Researcher: Start me off with the target and the design. How does the binder sit?

Modeller: The target is prephenate dehydratase from Lactobacillaceae, an enzyme of phenylalanine biosynthesis; the chain shown may be one domain of it.

Target sequence: MQIHTLGPKTTDSYNAYQYACQHLEGVRKYDVSLHPSFQDIYAKLDQYHGDLFLVPVAYRNSDGTNWTDNNLIFGQQLSIVNCFHLPLRTMVLVQNKNCQNGRSIIHPSTIGILNNCLPTIDTQKIKFVTSKPLALSTFLEQHFQFGIFSYGDFEPHDTDQYQILTRLNPHMIWCLYQIK

Researcher: And here is the antibody Fv we begin with, heavy and light variable domains.

Starting design: VH: EVKLHQSGAELVNPGASVKISCKAPGYTSRFSVFEWVKQRPGHGLEWIGEIMTILEVINYNEKFKDKATFTADTSSNTAYMQLSSLTSDDSAVYYCAKPNIKYWGQGTTVTVSS VL: DIELTQSPSSMYASLGERVTITCKASQDIENLFNWFQQKPGKSPKTLIYHASKLMDGVPSRFSGSGSGQDYSLIISSLEFEDMGIYYCLQLRGKIDTFGGGTKLELK

In silico complex, binder last:
């Protein structure tokens, strides 16, 4: 019996899985299966009868499909068996001081944070990526003025180039399904 | 605080069967997992297995799979363990526990007569 | 199966003494670990869950520490009511397993 969620072990999803093992009944008896995306899990539900599936309620695909859409689409295959909330790892909004192009790189789920912290941001210059780790790597390798990613992953060697504008620990609601 | 109430002590003949109940108060948890533990003098504590009533999963310790049978009545939030083909080795105190063996029932003493 | 080696198997201690009981797992159990006390003729009473978290109503003289494979239960100042048998329990494996117990007696 397996519990399916997003990998690798450095994700907030893996942290949520560890929390579930400690605090929810029965989860500790399921072997974790880490996937490259939640879409990969949703596409293979018919192979996972009886398994568990752990997904954040704020999940949003790059095509705009969200948790609510998937909950309705797959309603015959999924049973909600628990939910809980947990703080995400510290996120940071970072500015590259050597870049004045107004471009931002973020995961779509963080757009509200960007707009709240930088209300004058040019929304036509926001590039979306599929994960916060990819936002960080792209921010470091290409020319973006702003980015949002996990604080623990941000280890710049040149502190004069980058400025942390804000730090956040938003809570996430996690949904635990049994796959029918 | 969780209070688990088990059925009373049993004195039974060799070869007979016994059914022990464990009633929990209503929980908000959707899993409702009951775990069973055997204690004999000189043999310590042994995990017998678990029943996950909402998930419809039963896990037995291989040592007990031919001895114990788990059932549940979800409407009364009650789990049952039946022990079959009783021998003197089955004379013990049996506990139910949940969740994750944090709260223990008061125990049910089973005595198999000689 | 994950084995737990609990030490010592028995001990005598004086009132007010600091008592340490140890439990070593055969593999990393990621703090999925409880300590409980059993007094003669009574059901077990969980003291510590998640390796270090104190159950409600358990005196603050009890504490749990450790991680990975090595865990300890500490009684900072022994009281008369602390007599009994102490057990460790791992919850990481598919089969839950118990330590052999530590019988704690007052001098």
């Amino acid at each position: 019996m397996q519990i399916h969620t997003l990998g690798p072990k450095t994700t907030d999803s893996y942290n949520a899985y560890q929390y579930a093992c400690q605090h929810l009944e029965g989860v500790r008896k399921y072997d974790v299966s880490l996937h490259p995306s939640f879409q990969d899990i949703y596409a293979k539900l018919d192979q996972y009868h009886g398994d568990l599936f752990l997904v954040p309620v704020a999940y949003r695909n790059s095509d705009g499909t969200n948790w609510t859409d998937n909950n309705l689409i797959f309603g015959q295959q999924l049973s909600i068996v628990n939910c809980f909330h947990l703080p995400l790892r510290t996120m940071v909004l970072v500015q590259n001081k050597n870049c004045q192009n107004g471009r931002s790189i973020i995961h779509p789920s963080t757009i509200g944070i960007l707009n709240n912290c930088l209300p004058t941001i040019d929304t036509q210059k926001i590039k979306f990526v599929t994960s916060k780790p990819l936002a960080l790597s792209t921010f470091l390798e290409q020319h973006f003025q702003f980015g949002i990613f996990s604080y623990g992953d941000f280890e710049p060697h040149d502190t004069d180039q980058y400025q942390i504008l804000t730090r956040l620990n938003p809570h996430m609601i996690w949904c635990l399904y049994q796959i029918k | 605080e969780v209070k688990l109430h088990q059925s009373g002590a049993e004195l039974v003949n060799p070869g007979a069967s016994v059914k022990i109940s464990c009633k929990a108060p209503g929980y908000t948890s959707r899993f409702s997992v009951f775990e069973w533990v055997k204690q004999r003098p000189g043999h310590g504590l042994e995990w017998i297995g678990e029943i996950m009533t909402i998930l419809e999963v039963i896990n037995y310790n291989e040592k007990f799979k031919d001895k114990a049978t788990f059932t549940a009545d979800t409407s009364s939030n009650t789990a049952y363990m039946q022990l079959s083909s009783l021998t003197s080795d089955d004379s013990a105190v049996y506990y139910c526990a949940k969740p994750n063996i944090k709260y223990w029932g008061q125990g049910t003493t089973v005595t198999v007569s000689s | 199966d994950i084995e737990l080696t609990q030490s010592p198997s028995s001990m005598y201690a004086s009132l007010g003494e600091r008592v340490t009981i140890t439990c070593k797992a055969s593999q990393d159990i990621e703090n999925l670990f409880n300590w409980f006390q059993q007094k003669p003729g009574k059901s077990p009473k969980t003291l510590i869950y998640h390796a270090s978290k104190l159950m409600d109503g358990v005196p603050s003289r009890f504490s749990g520490s450790g991680s990975g494979q090595d865990y300890s239960l500490i009684i900072s100042s022994l009281e008369f009511e602390d007599m009994g048998i102490y057990y460790c329990l791992q919850l990481r494996g598919k089969i839950d397993t118990f330590g052999g117990g530590t019988k704690l007696e007052l001098k």

Modeller: I'll prefix binder residues H: or L:, numbered straight along each chain; everything else is the target's. Both the structures and the outcomes here come from a prediction model, not from measurement, and may not reflect real binding.

The binder covers target residues 21-31 and the nearby strand S79-N82. H:F31 lies against L24, E25 and V81, and H:L55 against Y30, V81 and Q178. Charges pair across the interface: H:K98 with E25, H:E35 with R28, H:E50 with K29, and L:D96 with R28 and K29. H:N100 hydrogen-bonds to R28, and L:L32 rests on C21 and Q22.

Researcher: The first step is a single replacement, H:F31L, in CDR-H1. The phenylalanine touches L24, E25 and V81. How does the new binder compare with the template?

Modeller: It is predicted to bind better, so H:F31L joins the template. H:L31 keeps all three contacts and adds N82. Leucine is smaller than phenylalanine but still greasy, which probably suits this mixed patch.

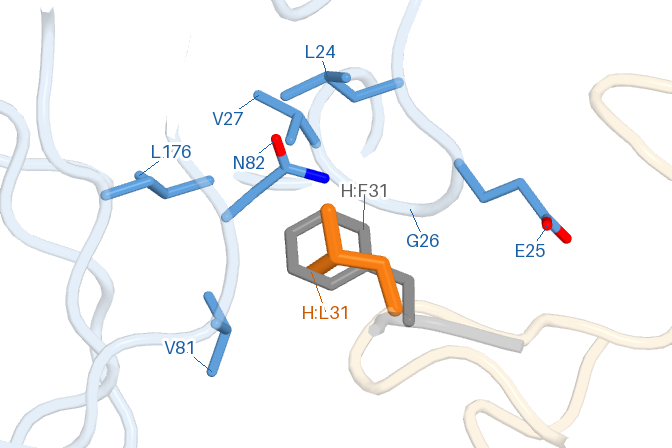
H:F31L beside target residues L24, E25, V81 and N82, with the old side chain gray, the new one orange and the target blue. Dashes in these pictures mark polar contacts in a single prediction; the text counts only contacts that most of the models share.

Researcher: Next, two light-chain replacements: L:L32R+L:D96S. L:L32 rests on C21 and Q22, while L:D96 forms salt bridges with R28 and K29. Does the pair tighten or loosen the modelled complex?

Modeller: It loosens it severely, and the template stays. The model finds no pose it trusts, so there are no new contacts to read. Likely, an added positive charge and a lost negative one both sit badly near R28 and K29, but the two can't be separated.

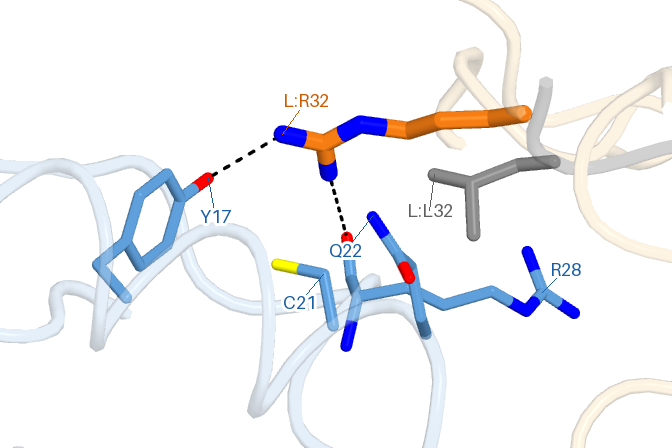
L:L32R with target residues Y17, C21, Q22 and R28.

Researcher: Now H:R30Y+L:R92I+L:D96E. The H:R30 side chain hydrogen-bonds to the backbone of I80 and lies on V81, L:R92 hydrogen-bonds to Y17, and L:D96 holds its two salt bridges. How does the variant stack up?

Modeller: Far behind the template in the prediction, so nothing carries over. Again the model settles on no reliable placement. Isoleucine can't replace the hydrogen bond from L:R92, which may matter. L:D96E keeps the negative charge, so it isn't the obvious suspect, but this step can't clear it.

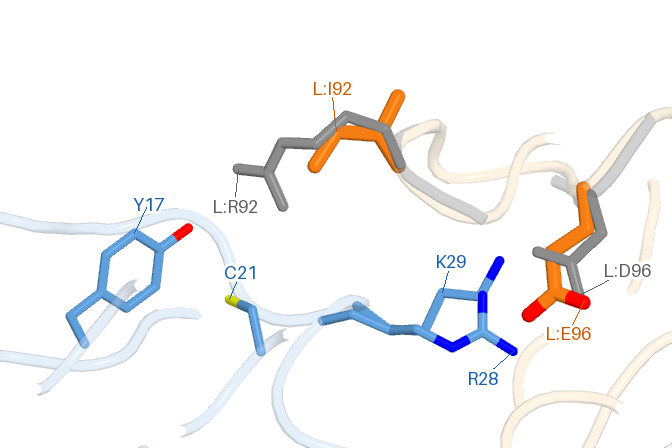
L:R92I and L:D96E, laid onto the earlier design's pose, near target residues Y17, C21, R28 and K29.

Researcher: Then H:P99E+L:L32F+L:G93K. H:P99 sits on E25, L:L32 on C21 and Q22, and the backbone of L:G93 hydrogen-bonds to K29. Would these tighten or loosen the grip?

Modeller: Tighten it, the model expects, and all three enter the template. L:F32 now reaches R28 as well as C21 and Q22, a plausible gain from a larger ring. H:E99 gains a backbone hydrogen bond to E25 despite the two like charges, and L:K93 only grazes R28 and K29. Some heavy-chain contacts disappear, including the backbone bond from H:V33 to E25. Which replacement helps is not resolved.

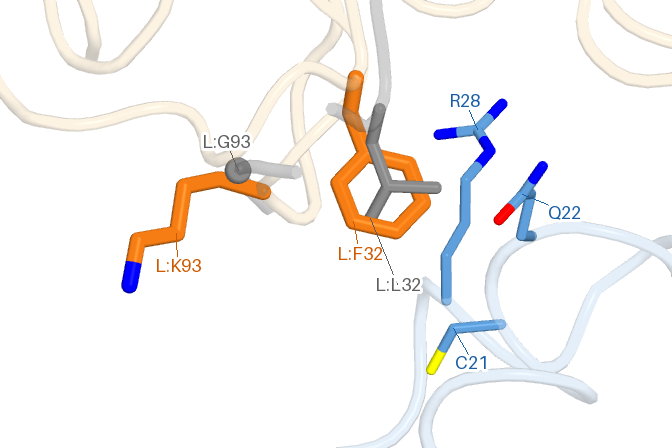
L:L32F and L:G93K against target residues C21, Q22 and R28.

Researcher: On that template, H:M52R+H:N100D. H:M52 lies across G26, K29 and Y30; H:N100 hydrogen-bonds to R28. How does it compare?

Modeller: It is predicted to bind far worse, and the template holds. The binder moves to another pose: H:R52 hydrogen-bonds to N15, Q18 and the backbone of K9, while H:D100 contacts P8, K9 and T10. Arginine would bring like charge towards K29, which may help push the binder off its site, though H:N100D changes too.

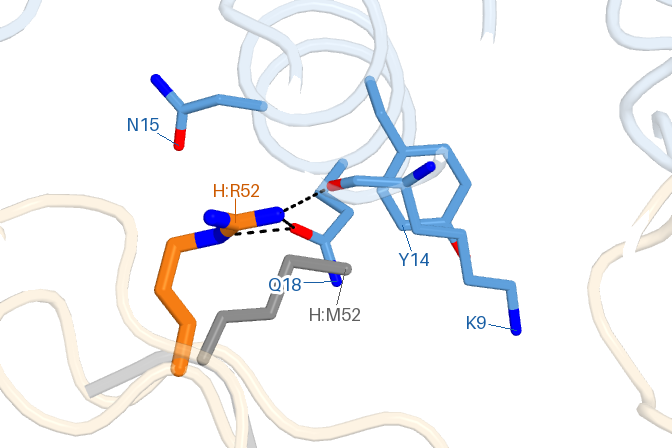
H:M52R, with the old binder laid onto the new pose, near target residues K9, Y14, N15 and Q18.

Researcher: Now H:E35D+H:E50M+L:K53E. H:E35 pairs with R28, H:E50 pairs with K29 and lies against it, and L:K53 grazes Q22 and H23. Tighter or looser?

Modeller: Neither; the modelled complex comes out about level, and the template stays. H:D35 and L:E53 have no lasting contact, while H:M50 still covers K29 without the salt bridge. Elsewhere H:R30 gains a hydrogen bond to S79, but H:L55 loses Y30 and V81. Seemingly, neither heavy-chain salt bridge is indispensable, unless gains elsewhere mask a loss.

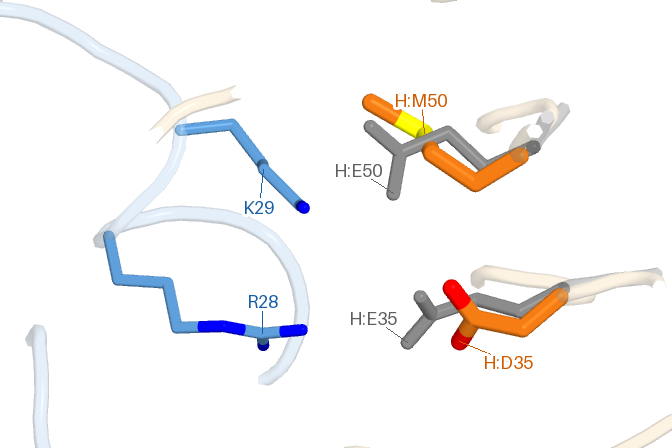
H:E50M and H:E35D facing target residues R28 and K29.

Researcher: Two neighbours in CDR-H3 next: H:E99R+H:N100P. H:E99 has its backbone bond to E25 with like charges close by, and H:N100 hydrogen-bonds to R28. Ahead or behind?

Modeller: Far behind, by the prediction, and the template is unchanged. No dependable pose emerges, even though arginine should suit E25 by charge. Proline has no polar side chain to bond R28, a possible cause, but the replacements come together.

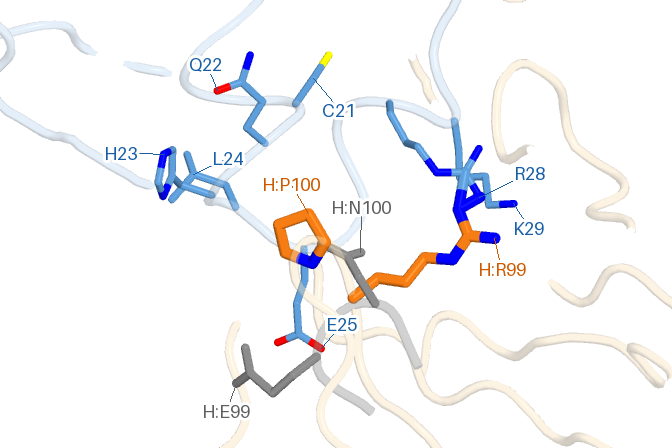
H:E99R and H:N100P near target residues Q22, L24, E25 and R28.

Researcher: Then H:S32N+L:F32L+L:F33L. H:S32 brushes E25, L:F32 covers C21, Q22 and R28, and L:F33 has no steady contact. Does the grip change?

Modeller: Probably not; the model puts it roughly level, and the template stays. H:N32 makes a backbone hydrogen bond to E25, L:L32 only skims C21 and R28, and L:L33 still touches nothing. New contacts from H:V33, H:E35 and H:I54 may offset the smaller L:L32, so the aromatic ring looks useful rather than essential.

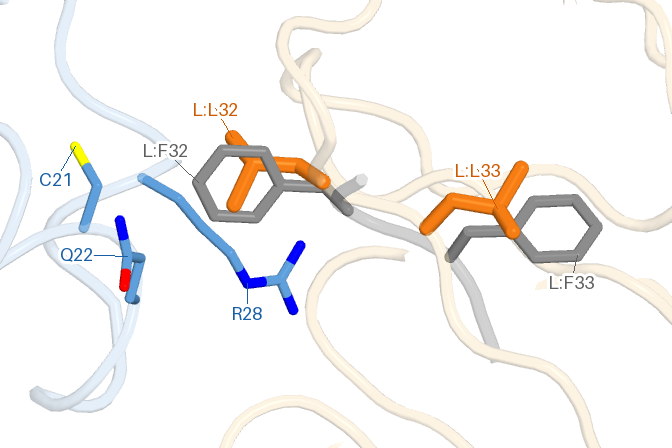
L:F32L and L:F33L with target residues C21, Q22 and R28.

Researcher: Back to CDR-H1 with H:L31W+H:V57M. H:L31 rests on L24 and V81, and H:V57 on M1. How does this binder compare?

Modeller: It is predicted to bind worse, so the template remains. Yet H:W31 touches more: E25, V27, V81, N82 and L176, with a hydrogen bond to the backbone of E25. H:M57 stays on M1. Tryptophan may simply be too bulky here, in line with leucine's earlier advantage over phenylalanine, but H:V57M is a confounder.

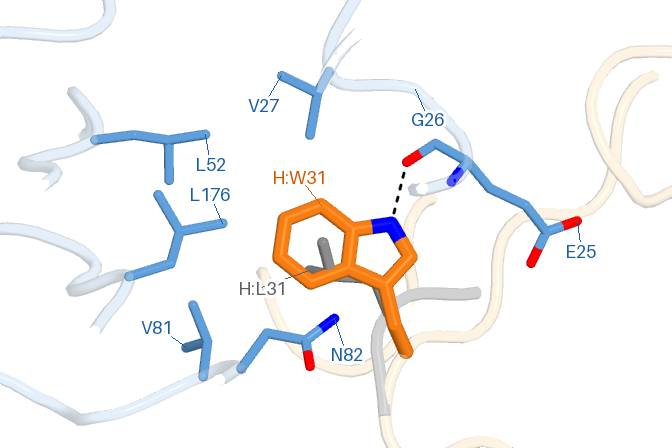
H:L31W among target residues E25, V27, V81, N82 and L176.

Researcher: Now H:S29P+H:N100Y+L:K93R. H:S29 has no steady contact, H:N100 bonds to R28, and L:K93 grazes R28 and K29. Tighten or loosen?

Modeller: Loosen, and by a lot in the model; the template stays. H:Y100 spreads over C21, Q22, L24, E25 and R28 with several hydrogen bonds, and L:R93 gains a salt bridge with D31. H:P29 still touches nothing. The contacts don't explain this result, and a longer contact list clearly isn't enough.

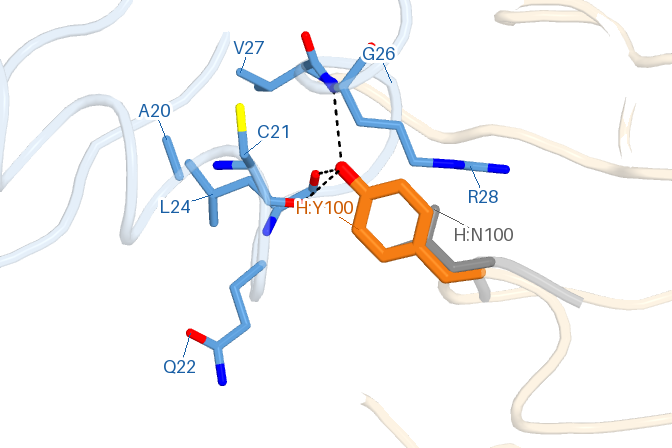
H:N100Y surrounded by target residues C21, Q22, L24, V27 and R28.

Researcher: Three light-chain replacements: L:H50T+L:K93E+L:D96E. L:H50 sits on Q22, L:K93 grazes R28 and K29, and L:D96 pairs with both. How does it stack up?

Modeller: Roughly level with the template in the prediction, so nothing is carried forward. L:E96 keeps both salt bridges and also lies against K29, as its matching charge would suggest. L:T50 and L:E93 make only light contact.

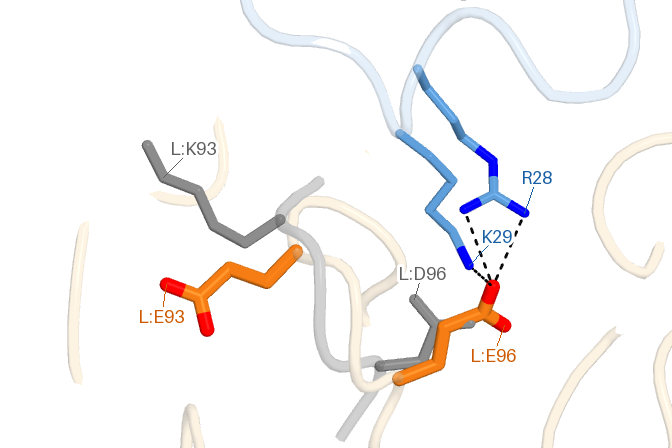
L:K93E and L:D96E beside target residues R28 and K29.

Researcher: Next, H:S29I+H:M52I+H:L55N. H:S29 is idle, H:M52 covers G26, K29 and Y30, and H:L55 touches Y30, V81 and Q178, with a backbone bond to Q178. What happens to the grip?

Modeller: It should loosen, according to the model, and the template stands. The pose shifts: H:I52 meets Q18, H:N55 grazes N15, and H:I29 grazes G152. Polar asparagine is probably a poor substitute for leucine against V81, though H:M52I may contribute.

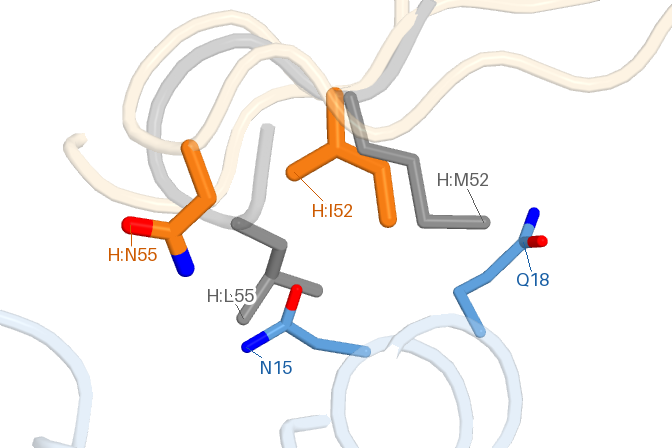
H:M52I and H:L55N, with the old binder laid onto the new pose, near target residues N15 and Q18.

Researcher: Then H:S32V+H:V33F. H:S32 brushes E25, and H:V33 packs against it. Better or worse than the template?

Modeller: Predicted to be far worse, so neither is kept. The model no longer commits to a pose. Phenylalanine is much larger than valine and may not fit beside E25, but H:S32V could share the blame.

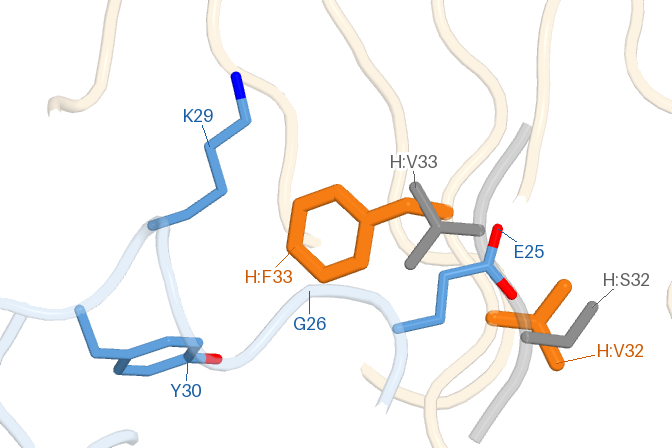
H:S32V and H:V33F near target residues E25, G26, K29 and Y30.

Researcher: Now H:E35I+L:K53S. H:E35 pairs with R28, and L:K53 grazes Q22 and H23. Tighter or looser?

Modeller: Tighter, in the computed complex, and both replacements enter the template. H:I35 barely meets R28 and L:S53 has no steady contact, while L:K94 gains a salt bridge with D31. The contacts only partly account for the gain. R28 still has L:D96 as a charge partner, which may be why losing H:E35 is affordable.

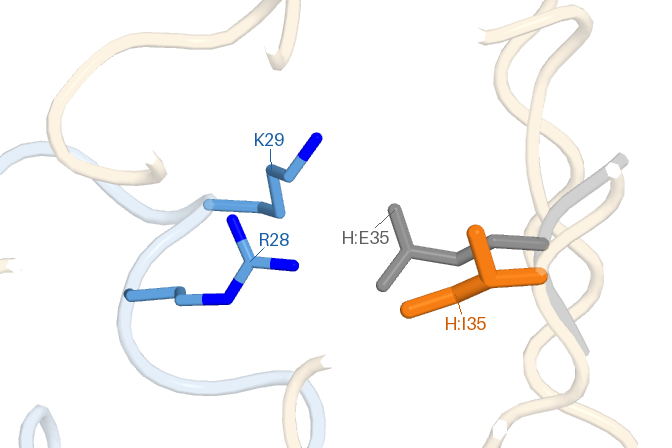
H:E35I facing target residues R28 and K29.

Researcher: So where does the template end up?

Modeller: This is the overall best, predicted to bind far better than the starting design. It carries H:F31L, H:P99E, L:L32F, L:G93K, H:E35I and L:K53S.

Final design: VH: EVKLHQSGAELVNPGASVKISCKAPGYTSRLSVFIWVKQRPGHGLEWIGEIMTILEVINYNEKFKDKATFTADTSSNTAYMQLSSLTSDDSAVYYCAKENIKYWGQGTTVTVSS VL: DIELTQSPSSMYASLGERVTITCKASQDIENFFNWFQQKPGKSPKTLIYHASSLMDGVPSRFSGSGSGQDYSLIISSLEFEDMGIYYCLQLRKKIDTFGGGTKLELK

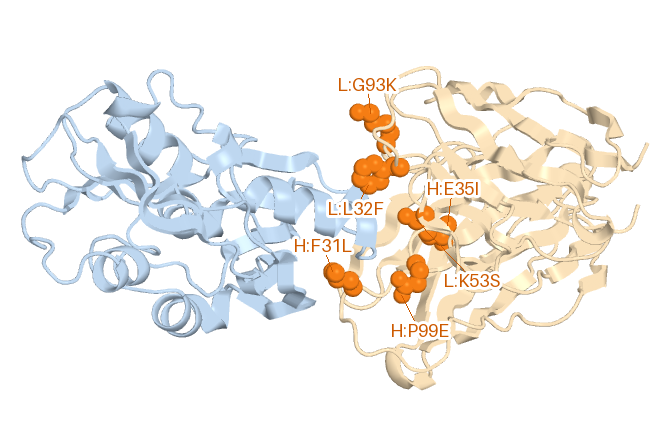
The whole final complex, with the target pale blue, the binder pale orange and the side chains that differ from the start as orange spheres.

Researcher: What does this target want from a binder?

Modeller: The predictions favor a mid-sized greasy side chain at H:31, against L24 and V81: leucine beats phenylalanine in a clean comparison, and tryptophan fares worse in company. They also favor keeping H:V33 small beside E25, H:M52 over G26, K29 and Y30, and H:L55 against V81 and Q178, though every test there is a combination.

At L:96, keep a negative charge for R28 and K29; aspartate and glutamate both serve. H:K98 answers E25 and L:K94 answers D31, but neither is tested. At L:32, a greasy residue suits C21 and Q22, with phenylalanine or leucine workable and arginine suspect.

H:N100 is best left alone: aspartate, proline and tyrosine all appear in much weaker variants, never by themselves. By contrast, H:35 needs no charge, and L:53 and L:93 tolerate variety. Avoid bulk at H:31 and H:33 and extra positive charge facing R28 and K29, and don't judge a replacement by its number of contacts alone.